User: The target is the 2Fe-2S ferredoxin-type domain-containing protein from Marispirochaeta aestuarii.

Target sequence: MARLTVQPENRSYPLSATVSLLNTLLRNSHPIQHKCGGKTQCGTCRIRILEGSRFLNPVGENELNRLGQENLAAGLRLACQTFAYGDVSIEIPKD

Starting minibinder: SIKIGDITIPPNPVEDQQGNPAYIATLVDKDGNAGAALWPAKLHKKIVKDLKDLAKRAGDKLSSKEIVKEIKKIFRKHGVPAEEMEMNN

The predicted pose of the binder on its target:
């Protein structure tokens, strides 16, 4: 079973390939901003990929438009748009 | 990658947890909700054909819920469990 690990808390949750990282966090009551209900319109569900980037779905056009190339290069993704089929470690950036 | 309406299908399969080749596709509906779909690689050509046919007959006329329902019908037709397609809110 793939797992999502959140740092620095070192909390780990079961991760299904068809459940977004946002919904995985929400279903496990892990705090994360998501003002637009997980839609790409606001870009508030930001996460930083620490490990496991090779297991992620490709960045979509909406996600690219909201984050921009610089943020993507820095390892940022939108949790609502991110799906993984292997173990992933993230942090949730502070505002 | 192949784009079929709101669905994006990567060009190469991945291995599922049992080591079997599978495709993972993502979609973003017209309301901005993201989802994912997973199917065995051996069914890829058949699934893609049916998804293309769905996109042609749906155009812009089907709601997000109707499109998901149609994808699940395609999955049942080919013996893929309906839960291998999920929209996330």
């Amino acid at each position: 079973m793939a797992r999502l690990t959140v740092q620095p808390e070192n909390r780990s949750y079961p991760l299904s390939a068809t459940v977004s990282l946002l919904n995985t966090l929400l279903r496990n009551s892990h705090p994360i901003q998501h003002k637009c209900g997980g839609k790409t319109q606001c870009g508030t569900c930001r996460i930083r990929i620490l490990e496991g980037s090779r297991f992620l779905n490709p960045v979509g056009e909406n996600e690219l438009n909201r984050l921009g190339q610089e943020n993507l290069a820095a390892g940022l993704r939108l949790a609502c748009q991110t799906f993984a089929y292997g173990d992933v470690s993230i942090e949730i950036p502070k505002d | 990658s192949i784009k079929i309406g709101d669905i994006t299908i990567p060009p190469n399969p991945v291995e599922d947890q049992q080591g079997n080749p599978a495709y993972i596709a993502t979609l973003v509906d017209k309301d901005g909700n993201a989802g994912a779909a997973l199917w065995p690689a051996k069914l890829h050509k058949k699934i893609v054909k049916d998804l293309k046919d769905l996109a042609k007959r749906a155009g812009d006329k089907l709601s997000s819920k109707e499109i998901v329902k149609e994808i699940k019908k395609i999955f049942r037709k080919h013996g893929v469990p309906a839960e291998e397609m999920e929209m996330n809110n």

All structures and effects discussed here are computed, not measured in experiments. What does L38P do to the binder?

Advisor: Predicted binding is about unchanged. Binder Leu38, on strand 4, only grazes target Thr18, whereas proline rests against Ala17, Thr18 and Tyr85. Binder Glu15 gains a salt bridge to target Arg54, but packing on target Tyr85 and Phe83 is lost elsewhere, so the changes may cancel. The starting design remains the running best.

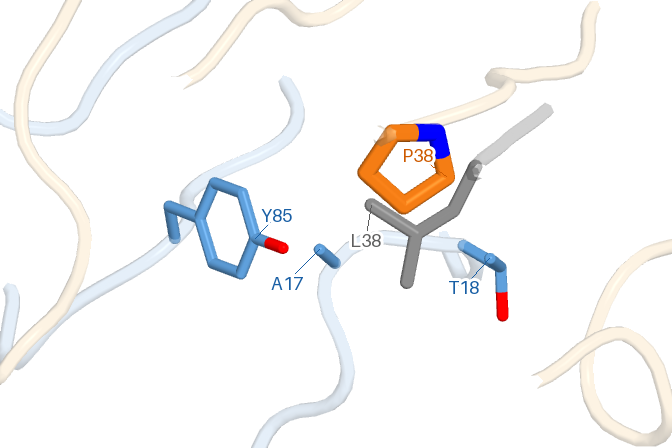
L38P beside target Ala17, Thr18 and Tyr85, with the old side chain gray, the new one orange and target residues blue. In every panel, a dashed line is a polar contact in that particular model; the text counts only contacts that most of the models share.

User: What about V14W/G35Y?

Advisor: Predicted affinity falls sharply. Binder Val14 originally lies against target Tyr85, and binder Gly35 brushes target Phe83. With both aromatic replacements, no reliable bound arrangement emerges. Excess bulk is a plausible cause, though either substitution could be responsible.

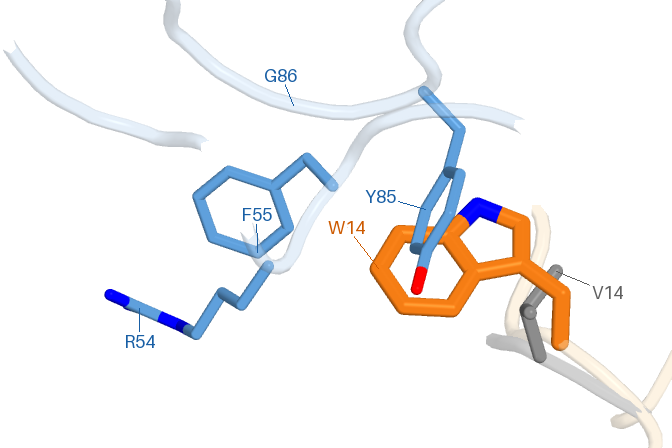
V14W laid onto the earlier design's pose, near target Arg54, Phe55, Tyr85 and Gly86.

User: How does A34G/E83K fare?

Advisor: Computed binding stays about level. Removing binder Ala34's methyl group leaves only a light touch on target Phe83. Binder Glu83 skims target Thr18, and lysine there finds no steady partner. New contacts from binder Gln17 and Ile24 may compensate. Neither substitution is kept.

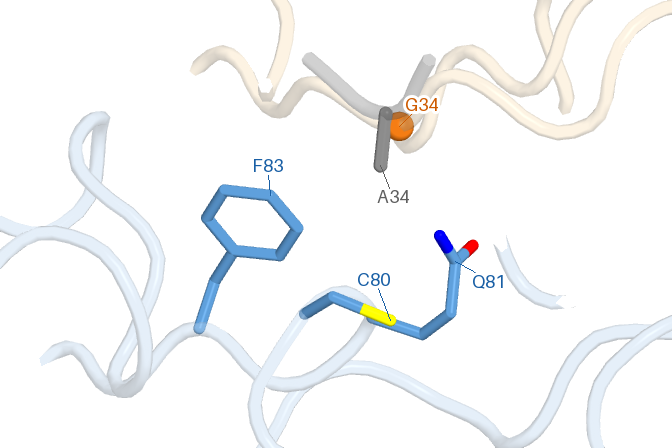
A34G with target Cys80, Gln81 and Phe83.

User: And A36E?

Advisor: The modelled interaction gets much weaker. Binder Ala36, on strand 4, sits against target Phe83, and the glutamate variant has no dependable pose. Burying a longer, charged side chain against an aromatic ring probably brings both crowding and a cost for shedding water.

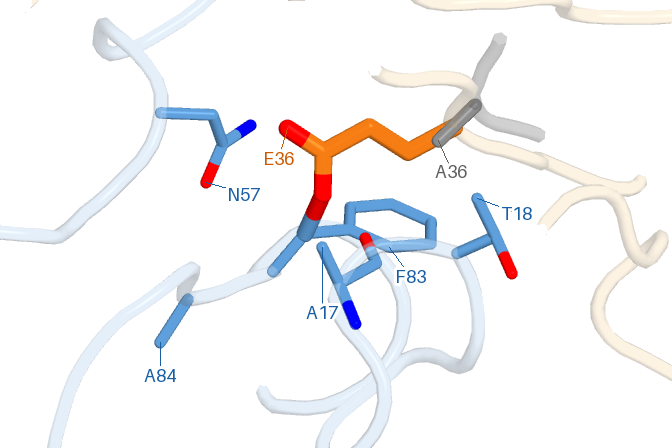
A36E among target Ala17, Thr18, Asn57 and Phe83.

User: What happens with E86Q?

Advisor: Predicted affinity hardly moves. Binder Glu86, in the C-terminal loop, forms a salt bridge with target Arg27, while neutral glutamine leans on target Thr18 instead. The charge pair seems dispensable, or is offset by gains such as a backbone hydrogen bond from binder Gly32 to target Gln81. The starting design stays.

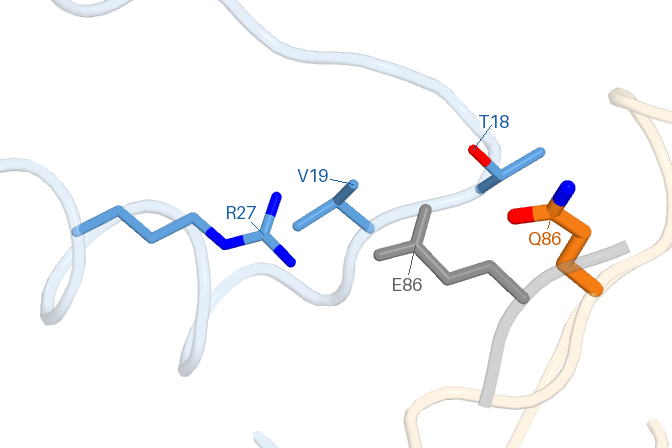
E86Q near target Thr18, Val19 and Arg27.

User: What does E84D do?

Advisor: Computed binding goes up substantially, making this the running best. Binder Glu84 grazes target Thr18, and the shorter aspartate makes only glancing contacts with Ser16, Thr18, Val19 and Arg27, which hardly explains the gain. Farther away, binder Gln17 gains packing on target Phe55 and a hydrogen bond to Asp87's backbone, binder Ile24 reaches target Asn57, and binder Asn88 loses some contacts. The benefit may come from the binder settling differently.

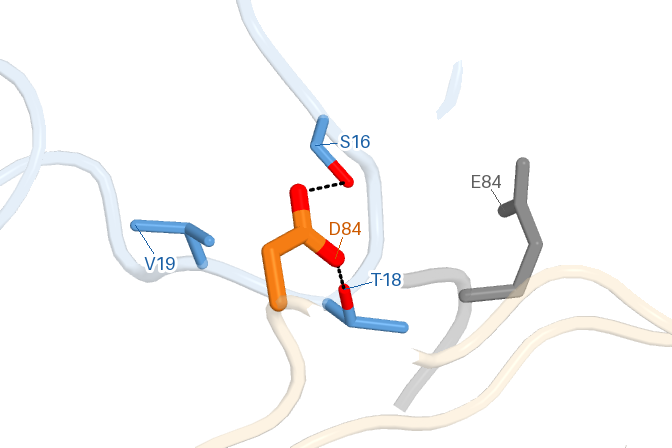
E84D near target Ser16, Thr18 and Val19, with the old binder laid onto the new pose.

User: With Asp84 carried forward, what about V28T?

Advisor: The prediction is essentially a tie, so valine stays. Binder Val28, on strand 3, lightly touches target Asn62 and Gln81, and the similarly shaped threonine touches only Asn62. Such a peripheral position apparently tolerates a hydroxyl.

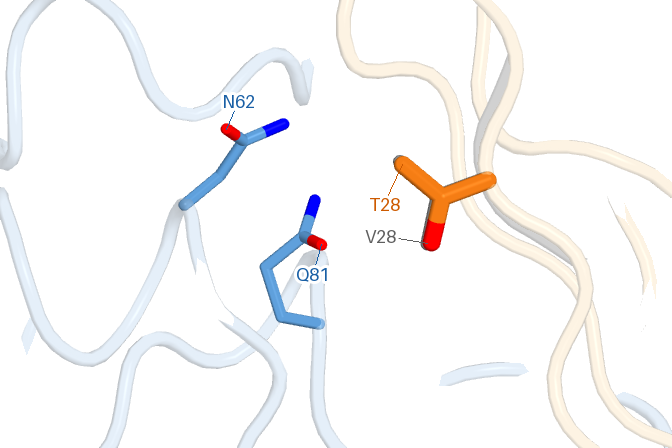
V28T beside target Asn62 and Gln81.

User: How does V14L compare?

Advisor: It comes out far behind in the prediction. Leucine still meets target Tyr85, as valine does, but binder Gln17 loses its packing on target Phe55 and Asp87, and binder Ile24 leaves target Asn57. The longer side chain, lacking valine's strand-friendly beta branch, may shift strand 2 and its neighbours.

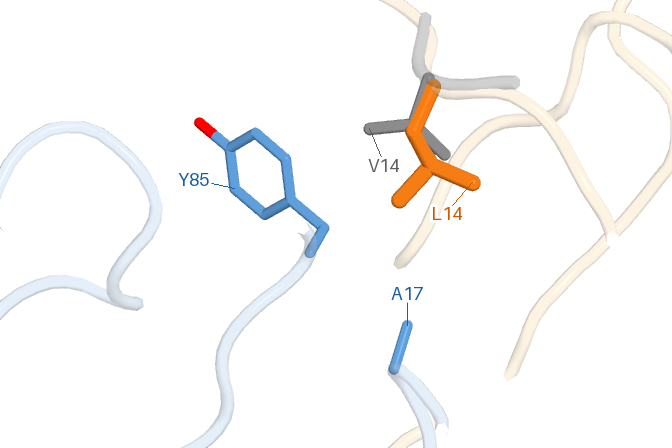
V14L near target Ala17 and Tyr85, with the old binder laid onto the new pose.

User: And Q17Y/N89H?

Advisor: Predicted binding is greatly reduced. Binder Gln17 nestles against target Phe55, Gly86 and Asp87, hydrogen bonding to Asp87's backbone and side chain. Tyrosine instead lies on target Met1 and Ala2, with a backbone bond to Tyr85. Binder position 89 makes only faint contacts either way. Losing the glutamine amide's bonds is a likely cause, but the pair does not isolate it.

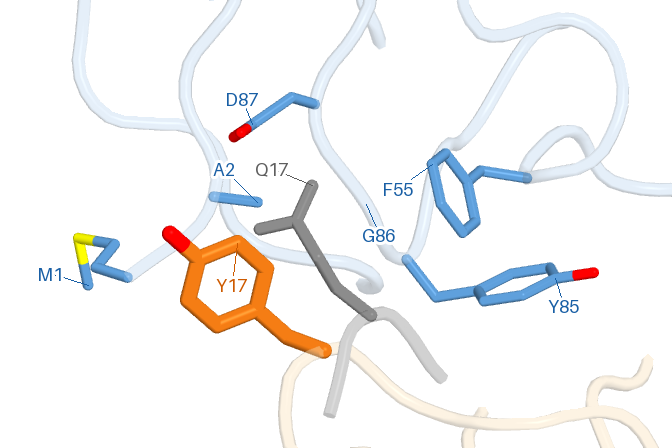
Q17Y with target Met1, Ala2, Phe55, Tyr85, Gly86 and Asp87.

User: What comes of D31M?

Advisor: The modelled interaction is about as strong as before. Binder Asp31, in a loop, just reaches target Lys39 and Gln41, and methionine makes no lasting contact. The charge seems to contribute little despite the nearby lysine. The running best stands.

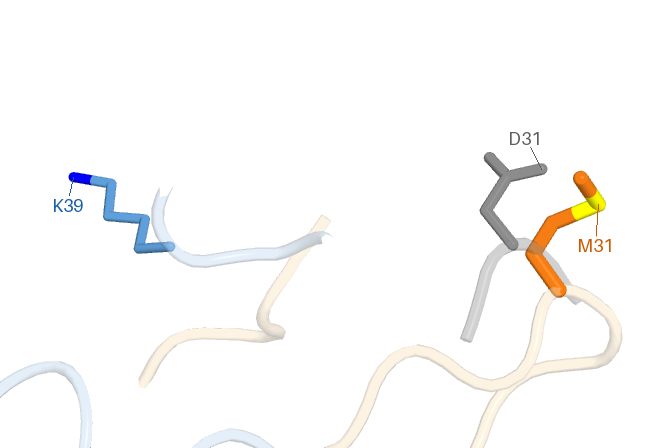
D31M near target Lys39.

User: What about V14A/L38I?

Advisor: Predicted affinity falls. Both binder positions still contact target Tyr85, but isoleucine lacks leucine's contact with target Ala17, and binder Gln17 loses a hydrogen bond to target Asp87. Alanine also offers less nonpolar surface than valine. Looser packing may explain the decline, without singling out either substitution.

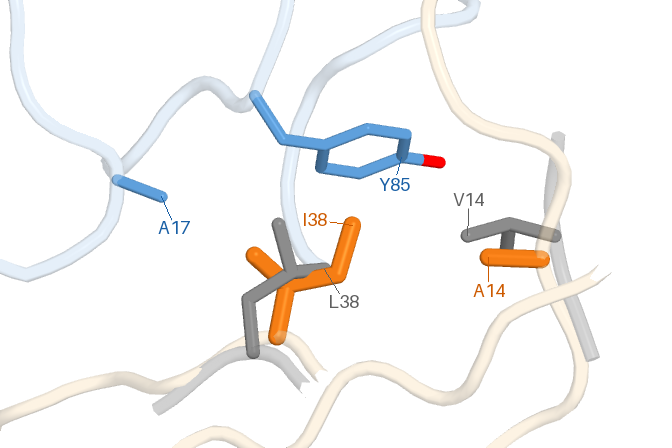
V14A/L38I beside target Ala17 and Tyr85.

User: How does G32S/D84T do?

Advisor: Computed binding goes down. Binder Ser32 keeps glycine's backbone bond to target Gln81, adding packing on Gln41 and Asn62 and a hydrogen bond to Asn62. Binder Thr84 replaces aspartate's faint contacts with a bond to target Thr18 and packing on Val19. However, binder Met85 leaves target Thr18, and binder Glu86 loses its bond to target Asn23. The new contacts may come at their neighbours' expense.

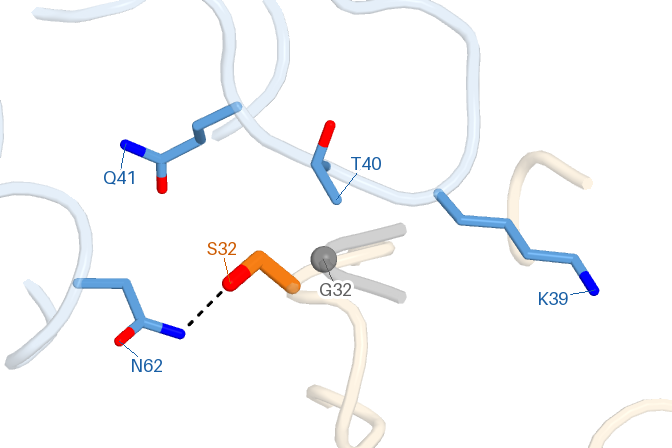
G32S with target Lys39, Thr40, Gln41 and Asn62.

User: And V28I/E86D?

Advisor: Predicted binding is practically unchanged, and neither is kept. Binder position 28 remains at the fringe of target Asn62 and Gln81. Shortening binder Glu86 removes its hydrogen bond to target Asn23 and its salt bridge to Arg27, again suggesting that the bridge is not essential.

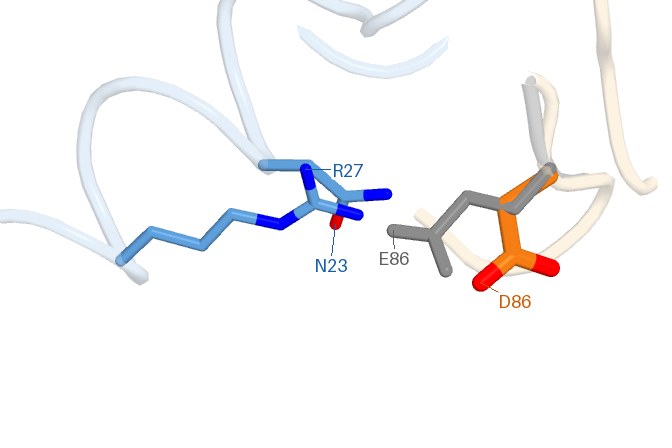
E86D beside target Asn23 and Arg27.

User: What is the effect of G35A/I71M?

Advisor: The modelled interaction gets stronger, and both substitutions join the running best. Binder position 35 only brushes target Phe83 before and after, while binder position 71, in helix 2, has no steady target contact. The contacts do not explain the gain. Alanine might stiffen strand 4, or methionine might adjust internal packing.

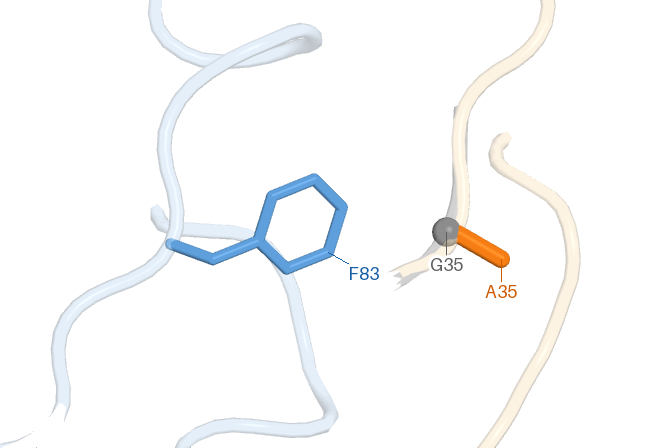
G35A near target Phe83.

User: What does P10T do on that background?

Advisor: Predicted affinity rises, and Thr10 is carried forward. Binder Pro10, on strand 2, grazes target Pro58, whereas threonine has no stable contact. Binder Asn12 now rests on target Pro58, and binder Thr26 and Asn88 gain hydrogen bonds to target Asn57 and Asn23, respectively. Some contacts disappear, including the salt bridge to target Arg27. The effect looks indirect, perhaps from freeing the strand of proline's constraint.

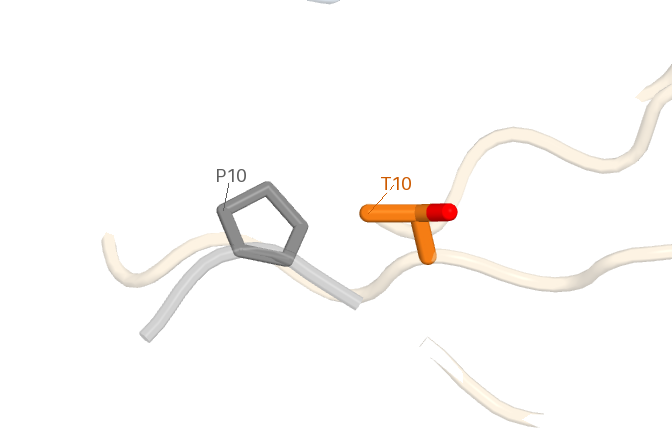
P10T, with the old binder laid onto the new pose.

User: How about A36I?

Advisor: Computed binding drops steeply. Isoleucine keeps alanine's contact with target Phe83 and also reaches Ala17 and Asn57. Yet binder Gln17 loses packing and a hydrogen bond at target Asp87, and binder Thr26 loses its bond to target Asn57. Since glutamate also fares badly here, the shared problem is probably size.

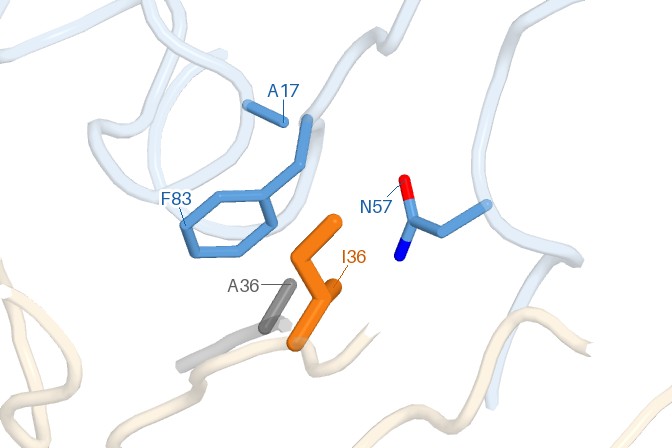
A36I among target Ala17, Asn57 and Phe83.

User: What happens with V28T/D84E?

Advisor: The variant comes out about even in the prediction and is not kept. Binder position 28 loses its slight touch on target Asn62. Binder Asp84, by now hydrogen bonded to target Thr18, gives way to a glutamate that contacts target Val19 and forms a salt bridge with Arg27. Aspartate's earlier advantage therefore seems to depend on the surrounding sequence.

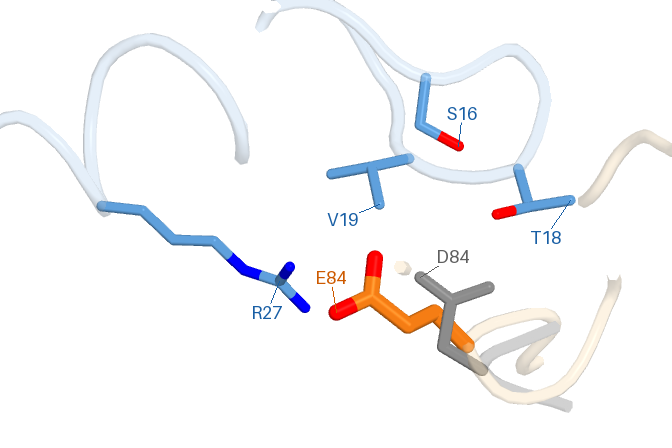
D84E with target Ser16, Thr18, Val19 and Arg27.

User: And E15F?

Advisor: Predicted affinity holds steady, so glutamate stays. Either side chain at binder position 15 merely skims target Phe55 and Tyr85. Placing a ring near other rings apparently achieves little unless they pack together.

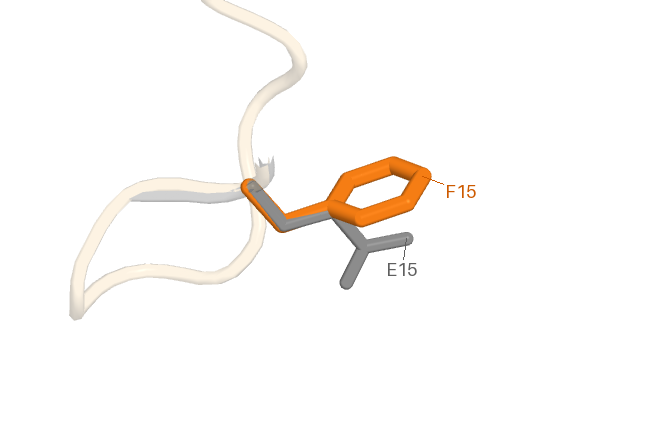
E15F in close-up.

User: Which design is best overall?

Advisor: The one carrying P10T/G35A/I71M/E84D, which comes out far ahead of the start in the prediction and has a confidently modelled interface.

Final sequence: SIKIGDITITPNPVEDQQGNPAYIATLVDKDGNAAAALWPAKLHKKIVKDLKDLAKRAGDKLSSKEIVKEMKKIFRKHGVPAEDMEMNN

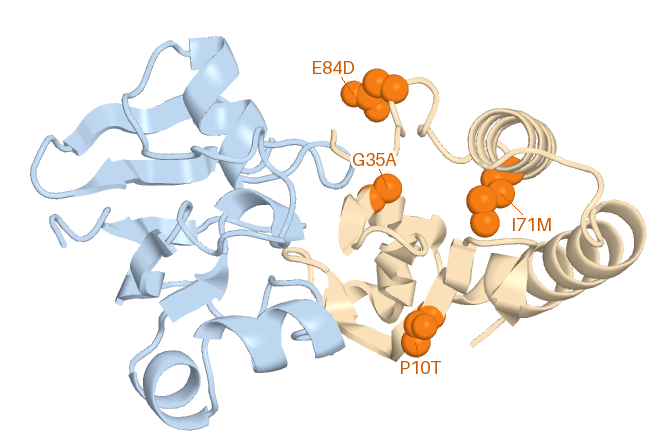
The final complex, with the target pale blue, the binder pale orange and side chains that differ from the start as orange spheres.

User: What does this target want from a binder?

Advisor: The predictions favor a closely fitting, largely nonpolar strand surface over target Phe83 and Tyr85. That means small side chains, binder Ala34 and especially Ala36, against target Phe83, and aliphatic binder Val14, Ile24 and Leu38 against target Tyr85.

Around this patch they favor polar partners: binder Gln17 at target Asp87, binder Thr26 at target Asn57, and binder Asp84, Asn88 and Asn89 along target Thr18, Ser20, Asn23 and Arg27. Glutamate at binder position 84 also serves in the later background. Binder Thr10 and the Ala35/Met71 pair appear to help indirectly, while binder positions 15, 28, 31 and 86 tolerate the substitutions tried.

The predictions argue against enlarging binder Ala36 or replacing Val14 and, less certainly, Gln17. Above all, they disfavor adding a local contact at the cost of the fit elsewhere.